User: The target is the T9SS type A sorting domain-containing protein from Chryseobacterium scophthalmum.

Target sequence: MILYNNPNNGNFSLKGNILEKETCTIKLYDMTGKFIHSQTLEKNKSQNIYLKEKLIRGTYMVQVNDSKNNNLANIKMIVKN

Starting antibody Fv, numbered sequentially along each chain: VH: EVKLVESEGGLVQPGSSMKFSCTASGFTLSDYGMAWVRQVPGKGLEWVANIDEVGGSTDYLDSLKSRFIISRDNAKNILYLQMSSLKSEDTATYYCARKYGFGGFFYWGQGTTLTVSS VL: DIVMTQSQKFMSTSVGDRVSVTCKASQNINSFVAWYQQKPGQSPKALIYSASYRASGVPDRFTGSGSGTDFTLTINNVQSEDLAYFCQQYYSSKYTFGGGTKLEIK

Co-folded model of the target and the binder:
């Protein structure tokens, strides 16, 4: 599972074989574990994440779960503006 | 400073109901997922229930889901655990915990002890 | 359920020693493991997450390693307050803990 671009401005994309096979969920947290954003990634659709509000500069955690709510990935994401 | 404070525990008879509260301070409860974890004497830690940031999604240890209800009042910064049809095996110290994303519990309350005894 | 096994329930050690606490998962859980310390009369304290990352404020004498099914918490320079350690998986949303390993400090 790959997150790009990293660093980014709060807009990013995910790539991985499982994302083509089943619906997944992403959740975005800051490094304290504060919840920021959740999004369903439908199979065979855009895996781009666009946030309405700008994130402040810093490090974030992106968690990806499969359709059975098992963890697929925890990815550190760096936001620069 | 992040703090979690559970309500007073107690001694109850089998079949009774009880409700624990957990008062959060030093952070906004609605920003975090929360959980209850219990520690059974002589055994160890056992996860009880999770609740998401707004209360829309809950999950339970399978053996408990018919008897235990996790809930939250984000306006008051309070997490709850409603327990019914209590059994002797529910005797434990119950901890309120703040989740780090999907897992990991970085902040715990001091614990509150429930004893279920006939 | 995913079973987390800590095969050693008790370990004798001395202040200043290096010890390794092991945890084995009943299936592949990637690196979705946390480790906790618990002192008598206190709530658990998070030490490690994602198998090898220290939680904020945790001294570097605690290190975590492993992936898949076999995980290790290494404690350097054991201190008189180092008493019990638990692993926890969060691969599944139905979390499970190891049975714990108690250190007996001499």
């Amino acid at each position: 599972m790959i997150l790009y671009n990293n660093p980014n401005n709060g807009n990013f994309s995910l790539k991985g074989n499982i994302l083509e096979k089943e619906t997944c969920t992403i959740k975005l947290y800051d490094m304290t574990g504060k919840f920021i954003h959740s999004q369903t990634l439908e199979k065979n659709k855009s895996q781009n994440i666009y946030l309405k509000e700008k994130l402040i500069r810093g490090t974030y955690m992106v968690q990806v779960n499969d359709s059975k709510n098992n963890n697929l990935a925890n990815i550190k994401m760096i936001v620069k503006n | 400073e992040v703090k979690l404070v559970e309500s007073e525990g107690g001694l109850v008879q089998p079949g009774s109901s009880m409700k624990f509260s957990c008062t959060a301070s030093g952070f906004t409860l609605s920003d975090y997922g929360m959980a209850w974890v219990r520690q059974v004497p002589g055994k160890g830690l056992e996860w009880v229930a999770n609740i998401d940031e707004v209360g829309g999604s809950t999950d339970y240890l399978d053996s408990l889901k018919s008897r235990f209800i996790i809930s939250r009042d984000n306006a008051k910064n309070i997490l709850y655990l409603q327990m019914s049809s209590l059994k002797s095996e529910d005797t434990a110290t119950y901890y309120c915990a703040r989740k780090y994303g999907f897992g990991g519990f970085f902040y715990w309350g001091q614990g509150t002890t429930l004893t279920v005894s006939s | 359920d995913i079973v987390m096994t800590q095969s050693q329930k008790f370990m004798s050690t001395s202040v200043g020693d290096r010890v390794s606490v092991t945890c084995k998962a009943s299936q592949n859980i990637n690196s979705f493991v946390a480790w906790y310390q618990q002192k008598p009369g206190q709530s658990p304290k998070a030490l490690i997450y994602s198998a090898s990352y220290r939680a904020s404020g945790v001294p570097d004498r605690f290190t975590g390693s492993g992936s898949g099914t076999d995980f290790t918490l290494t404690i350097n320079n054991v201190q008189s307050e180092d008493l019990a350690y638990f692993c926890q998986q969060y691969y599944s949303s139905k979390y499970t803990f190891g049975g714990g390993t108690k250190l007996e400090i001499k």

Expert: All structures and binding effects here are computed, not measured.

User: The first round swaps light-chain Y to W at position 53, in CDR-L2, where tyrosine rests against target K76. How does complex formation respond?

Expert: It is predicted to be unaffected, so the starting design remains the current lead. Tryptophan keeps K76 and reaches M61, without evident benefit.

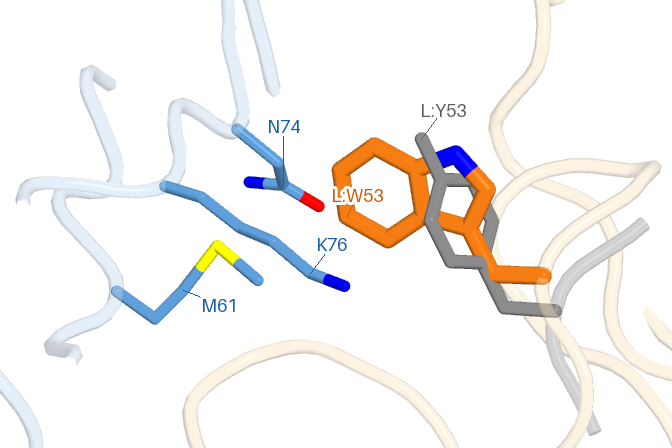
Light-chain Y to W at position 53 near target M61, N74 and K76, with old side chains gray, new ones orange and the target blue. These views use one predicted model apiece and draw its polar contacts as dashes; the text counts only contacts that most of the models share.

User: Light-chain F32, in CDR-L1, lies against target N71, L72, A73 and N74. Does F to L at position 32 gain or lose affinity?

Expert: It likely loses affinity. Leucine touches only N71 and N74, probably covering less surface without offering hydrogen bonds in return.

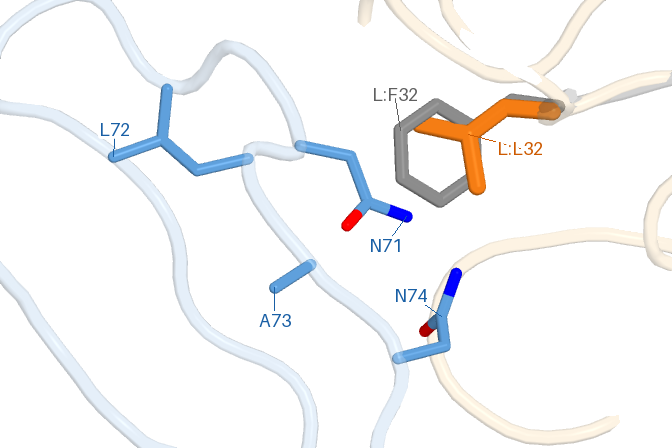
Light-chain F to L at position 32, beside target N71 through N74.

User: Light-chain Y91, in CDR-L3, touches target N70 and forms a backbone hydrogen bond with N71. Is Y to F at position 91 harmful or helpful?

Expert: Harmful, the prediction suggests. Both interactions survive removal of the hydroxyl, so the contacts leave this unexplained.

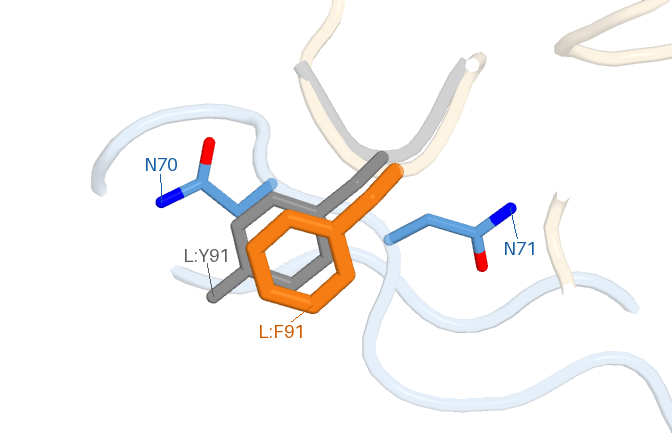
Light-chain Y to F at position 91, beside target N70 and N71.

User: Heavy-chain Y100, in CDR-H3, contacts target M31, T32, G33 and M61 and hydrogen-bonds to M31's backbone. Does Y to S at position 100, with light-chain F to L at position 32, hold the target more firmly?

Expert: No, far less firmly, as modelled. Serine only grazes G33, and leucine again misses L72 and A73. Heavy-chain F102 shifts toward M31 and M61, losing N71 and its hydrogen bond to Q63. Since leucine alone costs less, removing the tyrosine ring probably adds to the damage.

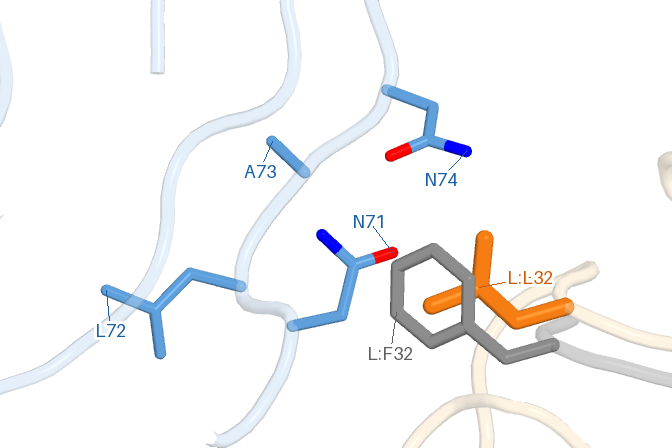
Light-chain F to L at position 32, with target N71 through N74.

User: At that same heavy-chain site, does Y to W at position 100 improve recognition?

Expert: No, predicted recognition is unchanged. Tryptophan retains all four neighbours and the hydrogen bond, suggesting that either large ring suits this patch.

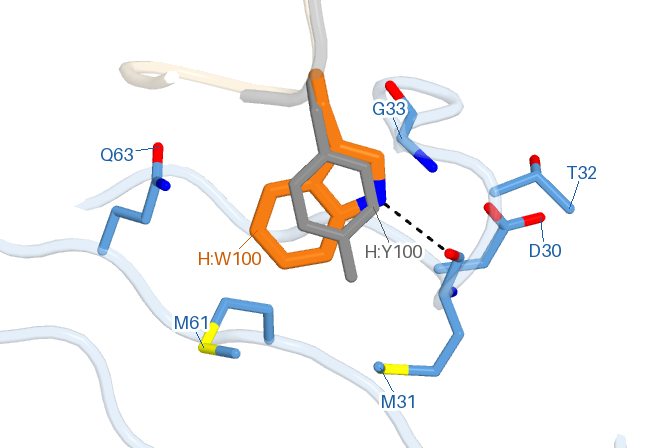
Heavy-chain Y to W at position 100, among target D30 through G33, M61 and Q63.

User: What does light-chain Y to H at position 53, beside target K76, do to complex formation?

Expert: No effect is predicted. Histidine makes no lasting target contact, so touching K76 seems to contribute little.

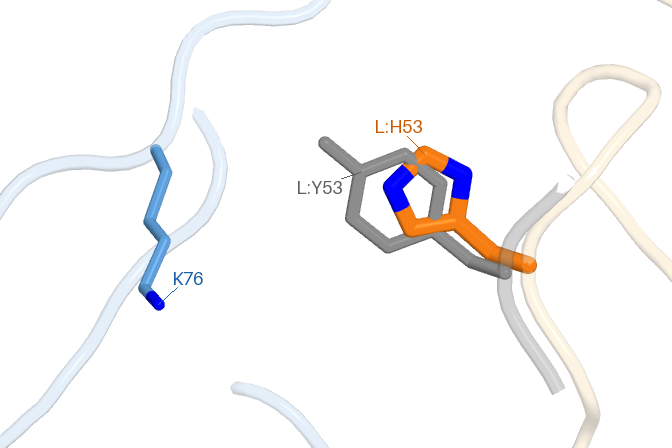
Light-chain Y to H at position 53, with target K76.

User: Light-chain framework residue Y49 brushes target M31 and K76. Which way does affinity go with Y to E at position 49?

Expert: It likely falls. Glutamate forms no steady contact, even with the positively charged K76, and heavy-chain F102 loses N71. The tyrosine may help support the neighbouring CDR-H3.

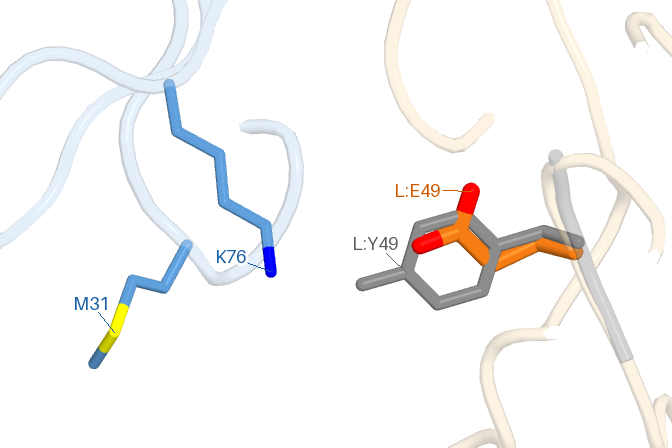
Light-chain Y to E at position 49, with target M31 and K76.

User: This round combines heavy-chain Y to K at position 100 with light-chain F to I at position 32 and Y to F at position 91. The original rings meet target M31 to G33, M61 and N70 to N74. Helpful or harmful?

Expert: Very harmful, by prediction. Lysine keeps only the hydrogen bond to M31, isoleucine misses L72 and A73, and F91 lacks the backbone bond to N71. Heavy-chain F102 also leaves N71. Both patches loosen, but no single swap can be blamed.

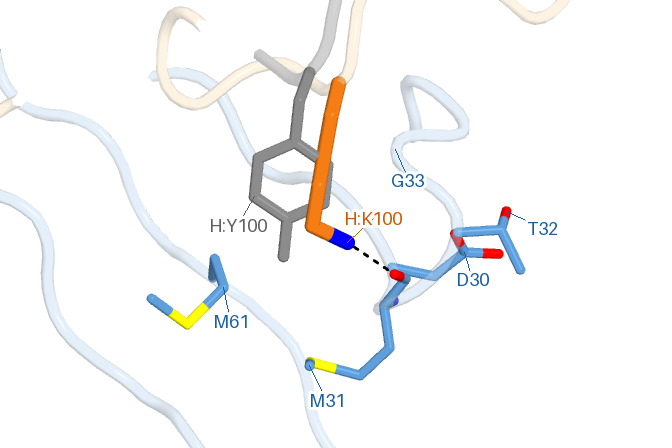
Heavy-chain Y to K at position 100, near target D30 through G33 and M61.

User: Light-chain Y53 touches target K76, and Y90, in CDR-L3, hydrogen-bonds through its backbone to N71. Is the target held more firmly with Y to W at position 53 and Y to T at position 90?

Expert: Yes, firmer binding is predicted, and this becomes the current lead. W53 contacts N74 and K76, T90 keeps the backbone bond, and light-chain S50 gains a hydrogen bond to N74. Tryptophan alone is neutral, so threonine or the pairing probably matters, perhaps by resettling the loops.

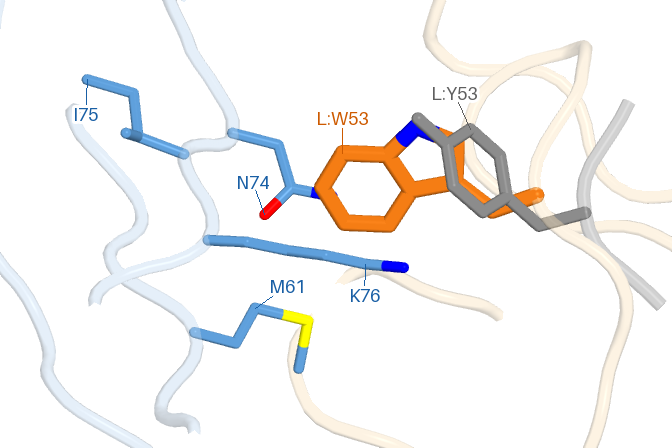
Light-chain Y to W at position 53, near target M61, N74, I75 and K76.

User: Heavy-chain F102, in CDR-H3, now rests on target M61, Q63 and N74. Does F to Q at position 102 improve recognition?

Expert: Yes, predicted recognition improves, and the swap joins the current lead. Glutamine hydrogen-bonds to N65 and N69's backbone, bonds through its own backbone to Q63, and touches N71. Light-chain S93 also gains a bond to N69. An amide, which both donates and accepts hydrogen bonds, probably suits this asparagine-rich surface better than a phenyl ring.

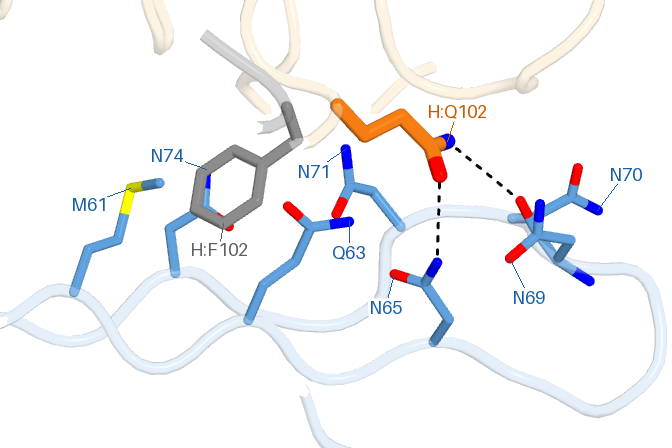
Heavy-chain F to Q at position 102, among target M61, Q63, N65, N69 through N71 and N74.

User: Next come heavy-chain F to N at position 106, and light-chain F to N at position 32 and Y to F at position 91. F106, in CDR-H3, has no steady target contact, F32 covers N71 to N74, and Y91 meets N70 and N71. What happens to complex formation?

Expert: It is predicted to be favoured, and all three enter the current lead. N106 hydrogen-bonds to the backbone of target T32. N32 bonds to N74 and to N71's side chain and backbone, while F91 keeps tyrosine's contacts. Light-chain S50 and T90 lose their hydrogen bonds, and heavy-chain Q102 leaves N71. The new polar contacts plausibly outweigh these losses, though no swap is isolated.

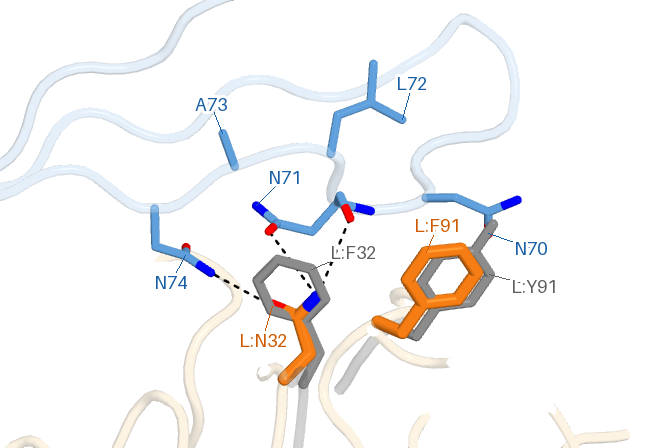
Light-chain F to N at position 32 and Y to F at position 91, beside target N70 through N74.

User: Heavy-chain G101 skims target Y29, M61 and Q63, light-chain S50 skims N74, and light-chain F91 meets N70 and N71. How does affinity fare with G to R at position 101, S to P at position 50 and F to L at position 91?

Expert: It likely drops sharply. Arginine leans on Y29 and M61, proline makes no steady contact, and leucine keeps N70 but only the backbone bond to N71. Heavy-chain Y32 and R98 lose interactions with T32, while Y100 trades close contact with M31 for a hydrogen bond. Replacing glycine or adding proline may distort the loops, but their effects cannot be separated.

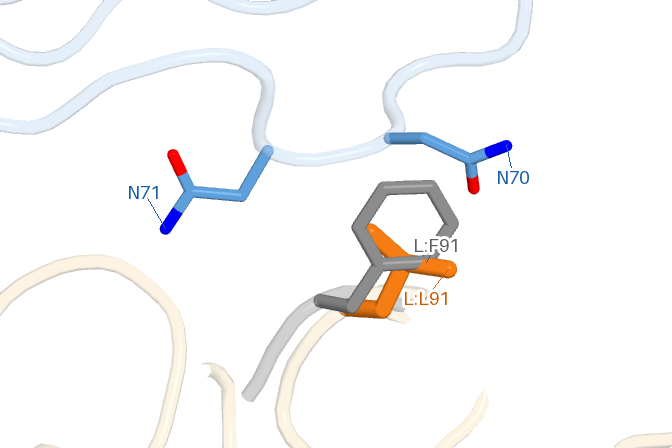
Light-chain F to L at position 91, beside target N70 and N71.

User: Heavy-chain D31, in CDR-H1, forms a salt bridge with target K34 and a backbone bond with F35; light-chain S93 grazes N69. Do D to E at position 31 and S to T at position 93 help or harm?

Expert: Neither, in the prediction, so the current lead stands. The contacts persist, presumably because both swaps conserve the chemistry.

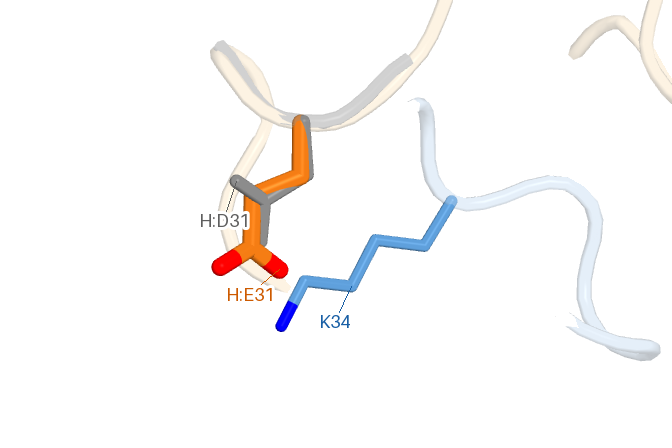
Heavy-chain D to E at position 31, with target K34.

User: Heavy-chain E53, in CDR-H2, lies against target F35, and light-chain N30 brushes N71 and L72. Do E to N at position 53 and N to H at position 30 tighten the hold?

Expert: No, the modelled hold is about as firm. Both replacements keep those contacts, suggesting the glutamate's charge is dispensable.

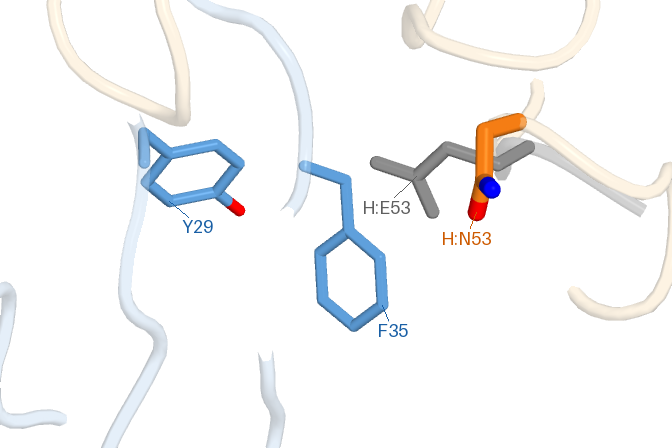
Heavy-chain E to N at position 53, near target Y29 and F35.

User: Heavy-chain Y32 touches target T32, G33 and K34 and hydrogen-bonds to T32. Does Y to F at position 32 improve recognition, paired with light-chain N to G at position 30, near N71 and L72?

Expert: No, predicted recognition holds level. Phenylalanine keeps G33 and K34 but loses T32, and glycine makes no steady contact. The hydroxyl and the asparagine both seem expendable.

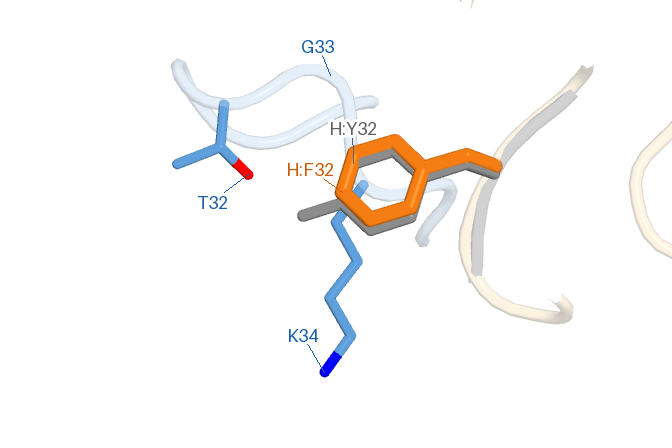
Heavy-chain Y to F at position 32, beside target T32 through K34.

User: Heavy-chain Y100 still covers target M31 to G33 and M61. How does Y to D at position 100 affect complex formation?

Expert: It is predicted to be disfavoured. Aspartate just grazes G33. Heavy-chain Q102 moves onto M61 and loses all three hydrogen bonds, with G101 taking over the one to Q63. The large ring probably both covers the methionines and positions CDR-H3.

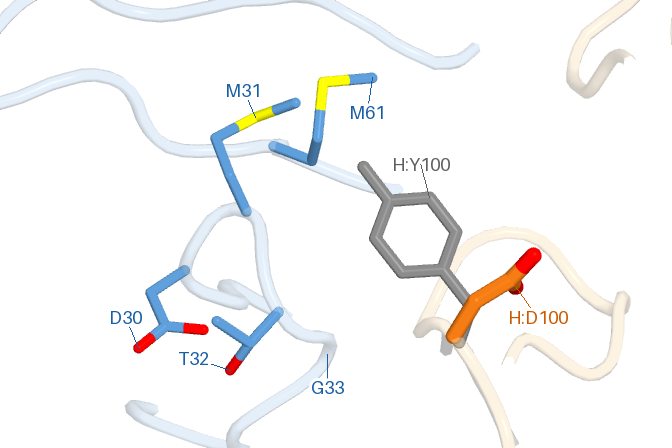
Heavy-chain Y to D at position 100, near target D30 through G33 and M61.

User: Which design is best overall, and what does this target want?

Expert: The design from round eleven is predicted to bind far better than the start, with a confidently modelled interface. It carries heavy-chain Q102 and N106 and light-chain N32, W53, T90 and F91.

Final sequence: VH: EVKLVESEGGLVQPGSSMKFSCTASGFTLSDYGMAWVRQVPGKGLEWVANIDEVGGSTDYLDSLKSRFIISRDNAKNILYLQMSSLKSEDTATYYCARKYGQGGFNYWGQGTTLTVSS VL: DIVMTQSQKFMSTSVGDRVSVTCKASQNINSNVAWYQQKPGQSPKALIYSASWRASGVPDRFTGSGSGTDFTLTINNVQSEDLAYFCQQTFSSKYTFGGGTKLEIK

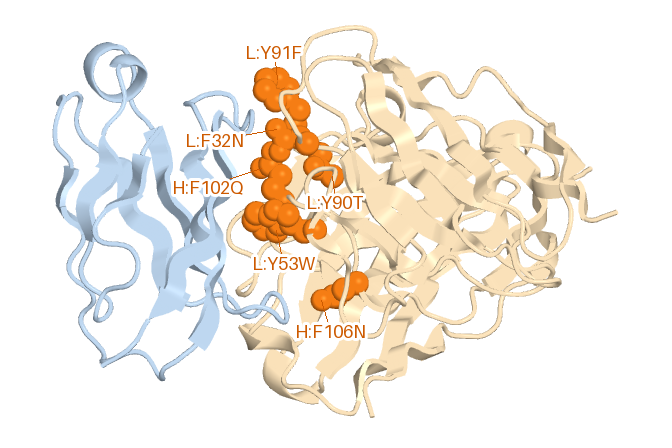
The whole final complex, with the target pale blue, the binder pale orange and changed side chains as orange spheres.

The predictions favour a large aromatic, tyrosine or tryptophan, at heavy-chain 100 over target M31 to G33 and M61. Nearby, the best design places an acid at heavy-chain 31 against K34, and R98 and N106 on T32's backbone.

Along the target's polar stretch from Q63 to N74, they favour hydrogen-bonding amides: glutamine at heavy-chain 102 and, on evidence from a combined swap, asparagine at light-chain 32. An aromatic at light-chain 91 stays against N70 and N71. Heavy-chain 32 and 53 and light-chain 30, 53 and 93 appear more tolerant.

They disfavour small or charged residues at heavy-chain 100, aliphatic ones at light-chain 32, glutamate at light-chain 49, and heavy-chain R101 combined with light-chain P50 and L91.